# Designing a minibinder against a LigA subunit domain protein

The target is the extradiol ring-cleavage dioxygenase LigAB LigA subunit domain-containing protein.

Target sequence: MDEKKPILRLYFAKIKEEYYNLSEEEKQAFMGKDRKQMDELGMKLLMTIDCRWSSEEWDFIGIEEWPDIEALEKRAKFEKEELEAFRYVKSKTYLGTGTRGIGEYGKE

Starting binder: SEKEEEEKERLIKEILSKIKKSLKESKNKEAIKAYKEKRKELKEIVKADDEDSLEKLKKVLNQVNNIIIYYYFFDKFFNKR

Computed backbone of the complex, before any changes:
């Protein structure tokens, strides 16, 4: 009956020194796995925000659209087990659904 | 329908344009690999022309947009100190 609403994720991140200690090859592998899995799960990267000029706590905020909770559960497992993201990035997330926007987010 | 075919043609043009521009400008090996992979997928979708082809084209465009934003963002934050 009701069409399933996409889920919005706000992803706050601070890159740790451990990431910068990776070899170039390891950084590229991390990047490739991260992006490929996001694509496979149907994530839409809407925007990134550079907040280094205004925040000491966070480097950036990602604004993401995810198709459903199942995709996010798979993403969480992948981040922990395959990327070991906790070693390289400090993060905080918020999940919600949209109400009203302008342009693409203002229709429907 | 006629509108559906027009939308497919628009999406195909947009995807190819973005991939061509991105391949020309990108120096990141993983990004280049990803763009070439999407170009191959696009060719297969166009060749098959299934009932799902419009939705598959929308998905590919989304993925190309993700690659563009991701690697610009990644160069800004993850490649540099």

All structures and binding effects here are computed, not measured.

## Step 1

The binder receives Lys40Glu in helix 2, away from the interface, plus Phe74Trp and Phe77His in helix 3. Phe74 touches target Met31, and Phe77 rests against target Asp50, Arg52, Asp59 and Phe60. Is binding predicted to strengthen, weaken or hold?

It strengthens, by this estimate, making this variant the current lead. Trp74 also reaches target Tyr19, and His77 hydrogen-bonds to target Arg52. The larger indole may cover more hydrophobic surface, but no mutation is tested alone.

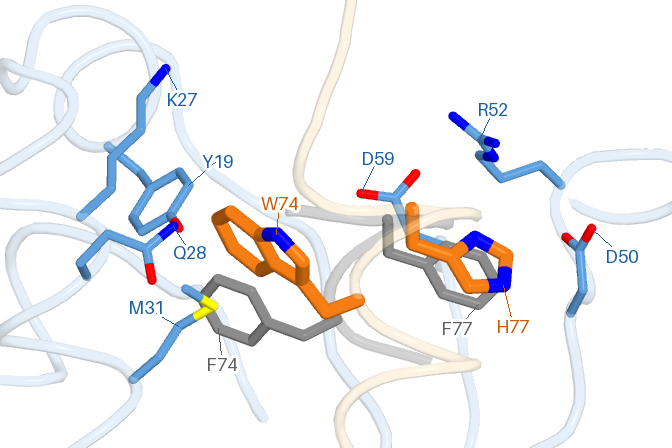
Phe77His and Phe74Trp near target Tyr19, Met31 and Arg52, with old side chains gray, new ones orange and target residues blue. Dashes in these pictures mark polar contacts in a single prediction; the text follows the consensus of the predictions, so the two can differ.

## Step 2

Asn66Ser and His77Phe alter helix 3. Asn66 hydrogen-bonds to target Asp39 and the backbone of Met43 and Leu45, while His77 bonds to target Arg52. How is binding expected to compare with the current lead?

It is likely impaired. Phe77 regains its packing, but Ser66 makes no lasting contact here, so the lost hydrogen bonds may be the cost.

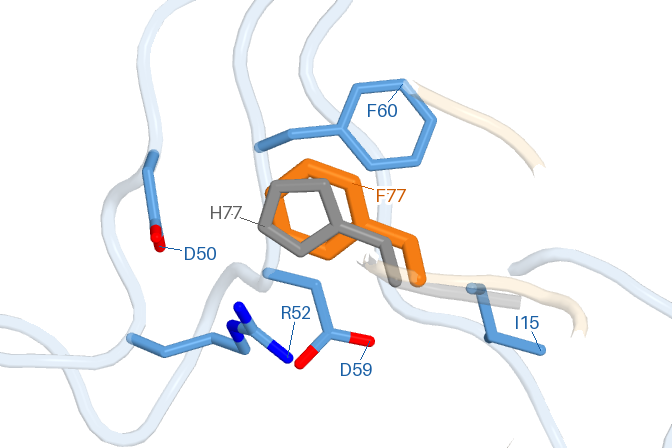
His77Phe near target Asp50, Arg52 and Phe60.

## Step 3

Tyr72Ala and Phe73Ala trim helix 3. Tyr72 has no stable contact, while Phe73 lies against target Thr48 and Phe60. Does the variant gain or lose predicted affinity?

It gains, and becomes the current lead. Ala73 still touches Thr48, while binder Ile69 reaches target Met47 and Trp74 reaches Phe60. Less bulk may let the helix settle closer.

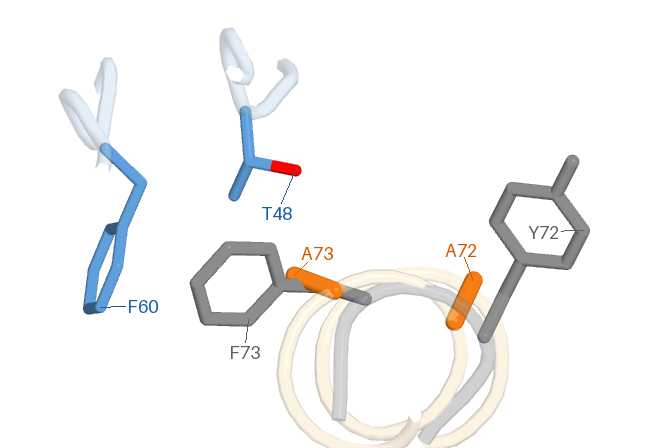
Phe73Ala and Tyr72Ala with target Thr48 and Phe60.

## Step 4

Asn66Ser and His77Phe now enter the trimmed helix. Asn66 has the same hydrogen bonds as before, and His77 touches target Ile15, Arg52, Asp59 and Phe60. Is predicted binding lower or higher?

Neither; it is essentially the same, and the current lead stays. Unlike in step 2, Ser66 bonds to the backbone of target Leu45, and binder Lys38 pairs with target Asp39. These contacts may offset the loss of the asparagine.

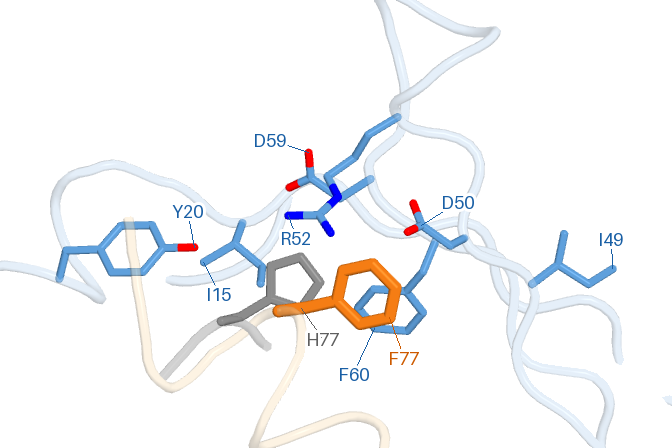
His77Phe near target Tyr20, Asp50 and Phe60.

## Step 5

Asn28Val joins Asn66Ser and His77Phe. Binder Asn28, in a loop, only grazes target Gln28 and Met31. Does the modelled binder hold on any differently?

Yes, it loses much of its hold. Val28 makes no lasting contact, and binder Glu30 leaves target Gln28. Comparison with step 4 implicates the valine. So slight a contact hardly explains the drop, but asparagine may support the loop's shape.

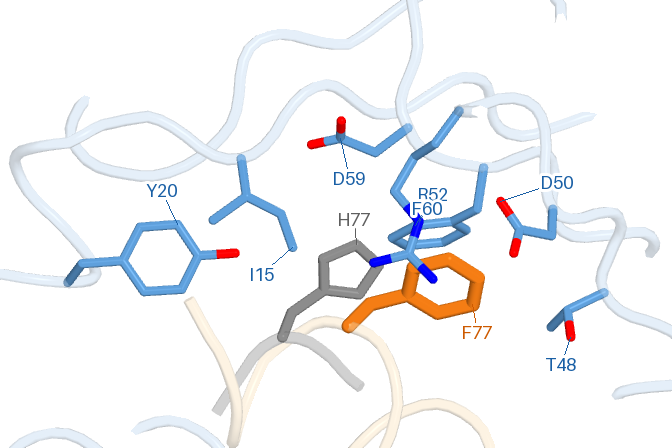
His77Phe near target Tyr20, Arg52 and Phe60.

## Step 6

Asn28Tyr comes with Phe78Asn, Asn79Asp and Arg81Asn at the binder's C-terminal end. Phe78 contacts target Glu24, Lys27, Gln28 and Met31, Asn79 brushes Lys27, and Arg81 pairs with Glu17. What is the best estimate for binding?

It is predicted to weaken sharply, and the binder cannot be placed reliably. Losing an aromatic contact and a salt bridge could contribute, as could disturbing position 28.

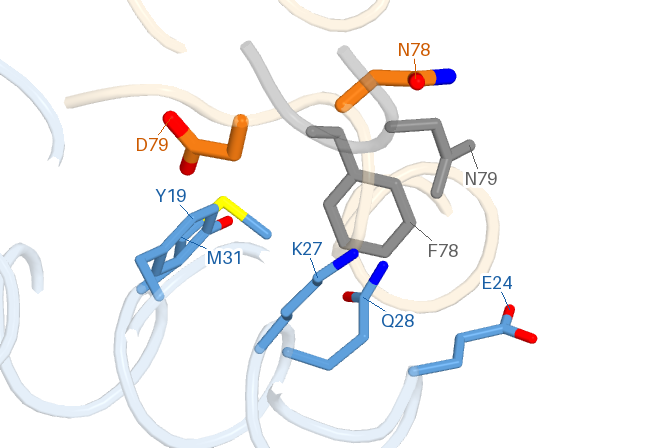
Phe78Asn and Asn79Asp, overlaid on the earlier design's pose, near target Lys27, Gln28 and Met31.

## Step 7

The mutations are Gln63Lys in helix 3, where glutamine touches target Asp39, and Lys80Leu in the tail, where lysine sits near the similarly charged target Arg52. What binding outcome is expected?

Binding is likely impaired. Lys63 touches Asp39 without forming a salt bridge, Leu80 skims target Tyr20 and Arg52, and binder Trp74 loses target Phe60. These contacts offer no clear explanation.

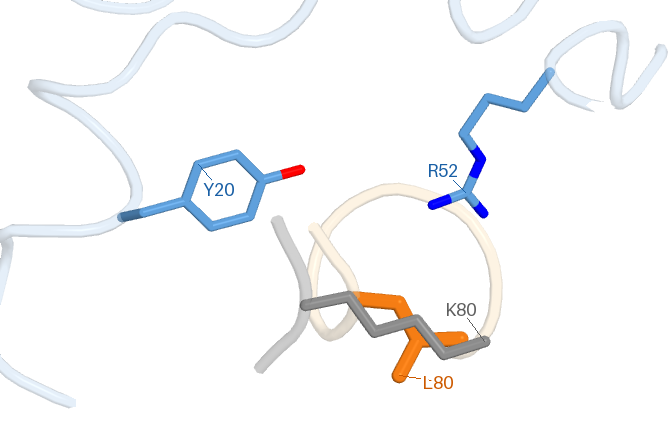
Lys80Leu near target Tyr20 and Arg52.

## Step 8

Gln63Ser and Ile67Leu accompany Asn66Ser and His77Phe, all in helix 3. Gln63 touches target Asp39, and Ile67 leans on target Arg35. Is predicted affinity gained or lost?

It is gained, and all four mutations enter the current lead. Ser63 hydrogen-bonds to Asp39, Ser66 bonds to the target's Leu45 backbone, and Leu67 stays against Arg35, which now pairs with binder Glu30 and Glu37. Comparison with step 4 points to positions 63 and 67 together, with Ser63 perhaps replacing Asn66's bond to Asp39.

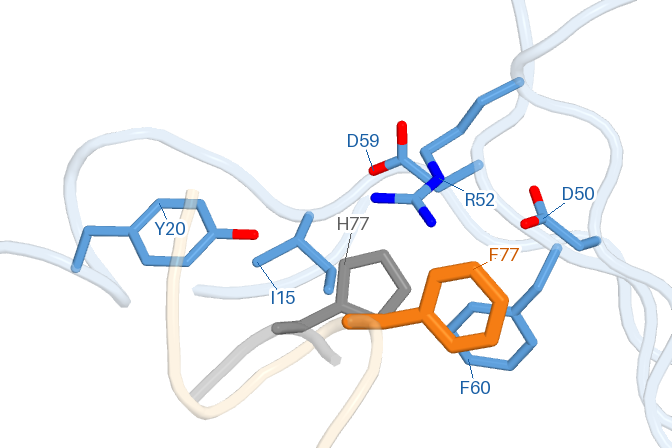
His77Phe near target Tyr20, Asp50, Arg52 and Phe60.

## Step 9

Ala31Ser changes a helix 2 residue with no stable contact. Tyr71Ser removes a helix 3 ring that touches target Met31 and hydrogen-bonds to target Arg35. Is modelled binding lower or higher afterward?

It is higher, and the current lead takes both serines. Each only grazes Met31, while binder Glu30 now also packs against Arg35. Removing the ring may give that arginine room to settle.

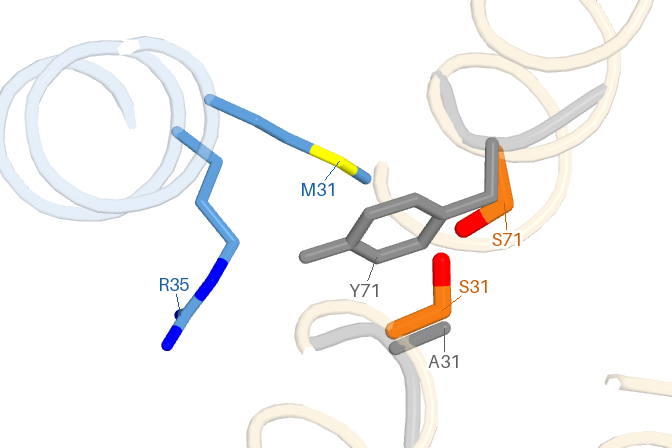
Tyr71Ser and Ala31Ser near target Met31 and Arg35.

## Step 10

Ala34Gln enlarges a helix 2 residue resting on target Arg35, and Lys80Met replaces a tail residue that brushes target Tyr20. Does the predicted hold change?

Yes, it loosens. Gln34 touches target Arg35 and Lys36, and Met80 still only brushes Tyr20, but binder Glu30 and Glu37 lose their salt bridges to Arg35. Glutamine may crowd that site.

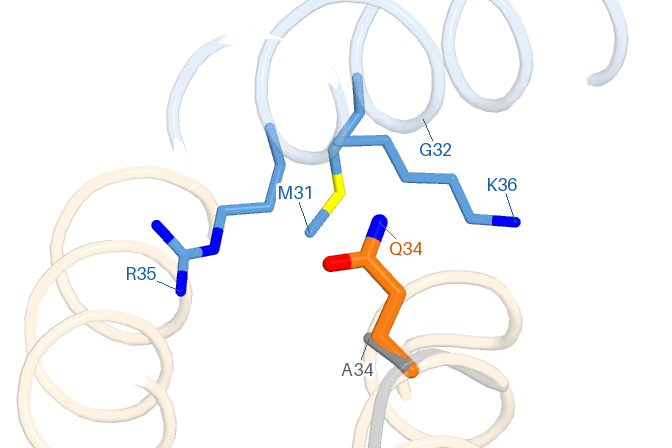
Ala34Gln near target Arg35 and Lys36.

## Step 11

Glu6Arg lies in helix 1, away from the target. Trp74Phe shrinks a ring touching target Tyr19, Phe30 and Met31. Is binding estimated to strengthen, weaken or hold?

It holds, by this estimate, and the current lead stays. Phe74 keeps only Met31, so tryptophan's extra reach seems dispensable in this design.

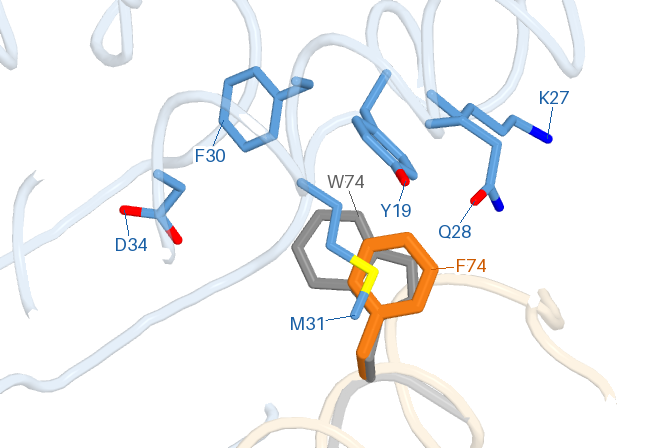
Trp74Phe near target Tyr19, Phe30 and Met31.

## Step 12

Asn28Leu and Ser31Ala replace two polar binder residues. Asn28 now rests against target Met31, which Ser31 grazes. How should binding compare, according to the prediction?

It is likely impaired. Ala31 still grazes Met31, but Leu28 loses contact, and binder Glu30 gives up its bonds to target Gln28 and Arg35. An altered loop may shift the start of helix 2.

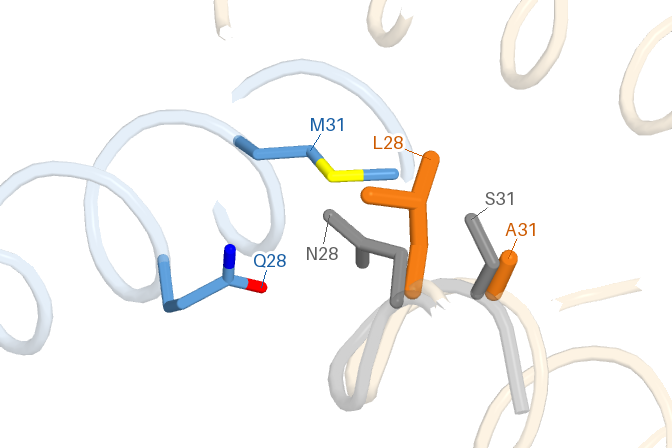
Asn28Leu and Ser31Ala near target Gln28 and Met31.

## Step 13

Lys29Arg and Ala34Gly alter helix 2, where the old residues brush target Gln28 and rest on Arg35, respectively. Ile69Tyr and Phe78Leu alter helix 3, where Ile69 covers target Leu45, Leu46 and Met47, and Phe78 now covers Ile15, Tyr19, Phe60 and Val89. Does predicted affinity rise or fall?

It falls steeply. Arg29 pairs with target Glu25, but Tyr69 keeps only Leu45, Leu78 keeps only Tyr19, and Gly34 hardly reaches Arg35. Lost hydrophobic packing probably contributes, and glycine may also destabilize its helix.

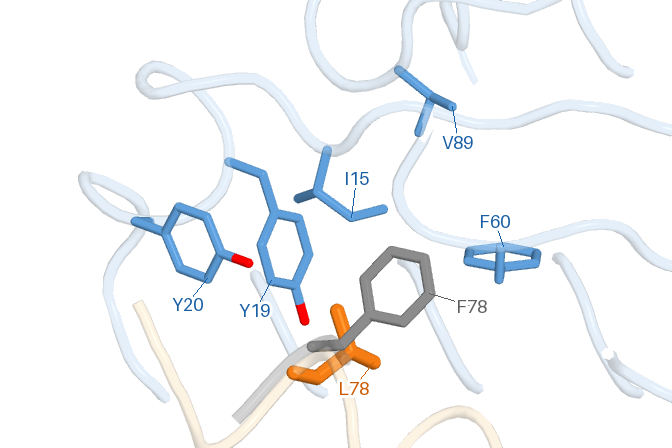
Phe78Leu near target Ile15, Tyr19, Phe60 and Val89.

## Step 14

Tyr70Phe and Lys76Glu both sit in helix 3. Tyr70 lies against target Met31, Arg35, Met38 and Leu45 and hydrogen-bonds to Asp34, while Lys76 pairs with target Asp50 near Arg52. Is computed binding lower or higher?

It is lower. Phe70 keeps the packing but lacks the hydroxyl, and Glu76 pairs with Arg52 while approaching the negative Asp50. Since position 76 trades one attraction and repulsion for another, the lost hydrogen bond is a plausible, though unproven, cause.

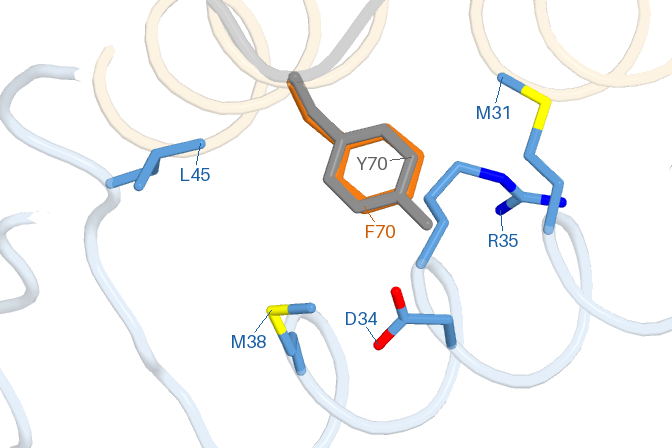
Tyr70Phe near target Met31, Asp34 and Leu45.

## Step 15

Asn28Leu, Ser66Val and Lys76His replace binder residues that respectively touch target Met31, bond to the Leu45 backbone and pair with Asp50. Does the modelled binder grip any differently?

Yes, it loses most of its grip, and no reliable pose emerges. Valine cannot make serine's side-chain hydrogen bond, and mostly neutral histidine is a poor partner for aspartate, but the three effects cannot be separated.

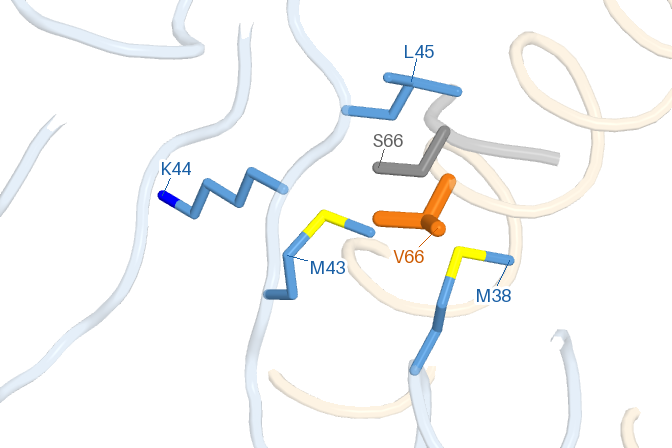
Ser66Val near target Met43, Lys44 and Leu45.

## Step 16

Ser71Gln joins Asn28Leu and Ser31Ala. All three old binder residues neighbor target Met31, with Asn28 making the firmest contact. What is the best estimate for binding?

It weakens in the prediction. Leu28 only skims the target, Ala31 and Gln71 make no lasting contact, and binder Glu37 loses its salt bridge to target Arg35. As in step 12, helix 2 may have shifted.

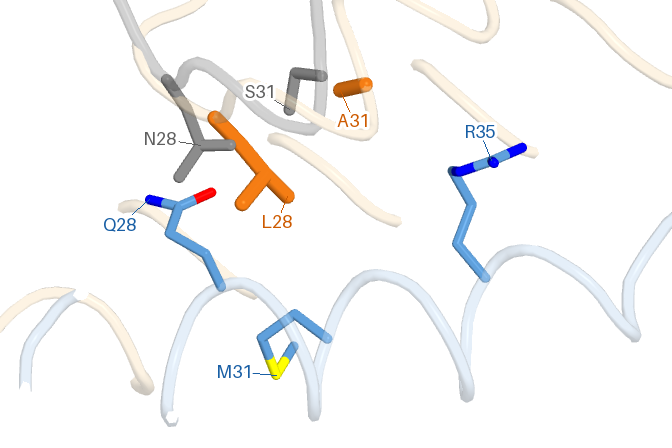
Asn28Leu and Ser31Ala near target Gln28, Met31 and Arg35.

## What the predictions favor

The best design comes from step 9. It has a confidently modelled interface and is predicted to bind far better than the starting binder.

Final binder: SEKEEEEKERLIKEILSKIKKSLKESKNKESIKAYKEKREELKEIVKADDEDSLEKLKKVLNSVNSLIIYSAAWDKFFNKR

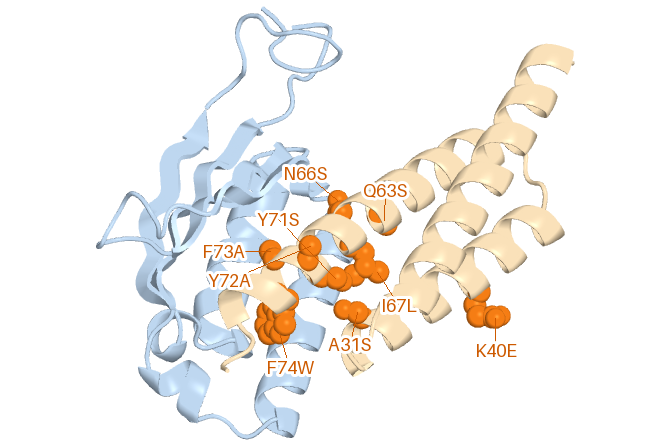
The final complex, with the target pale blue, the binder pale orange and side chains that differ from the start as orange spheres.

The predictions favor a hydrophobic face on binder helix 3: Ile69 against target Leu45 to Met47, Tyr70 bonding to target Asp34, an aromatic residue at 74 against target Met31, and Phe77 and Phe78 around target Phe60. Small residues suit binder positions 71 to 73.

Polar contacts border this face. Binder Ser63 and Ser66 work together at target Asp39 and the Leu45 backbone, and Lys38 and Lys76 pair with target Asp39 and Asp50. Binder Glu30 and Glu37 hold target Arg35, with Ala34 alongside.

Although most mutations are tested in groups, the predictions argue against crowding Arg35, shrinking Phe78, removing the hydroxyls at 66 or 70, and replacing binder Asn28, which every variant that changes it does to its cost.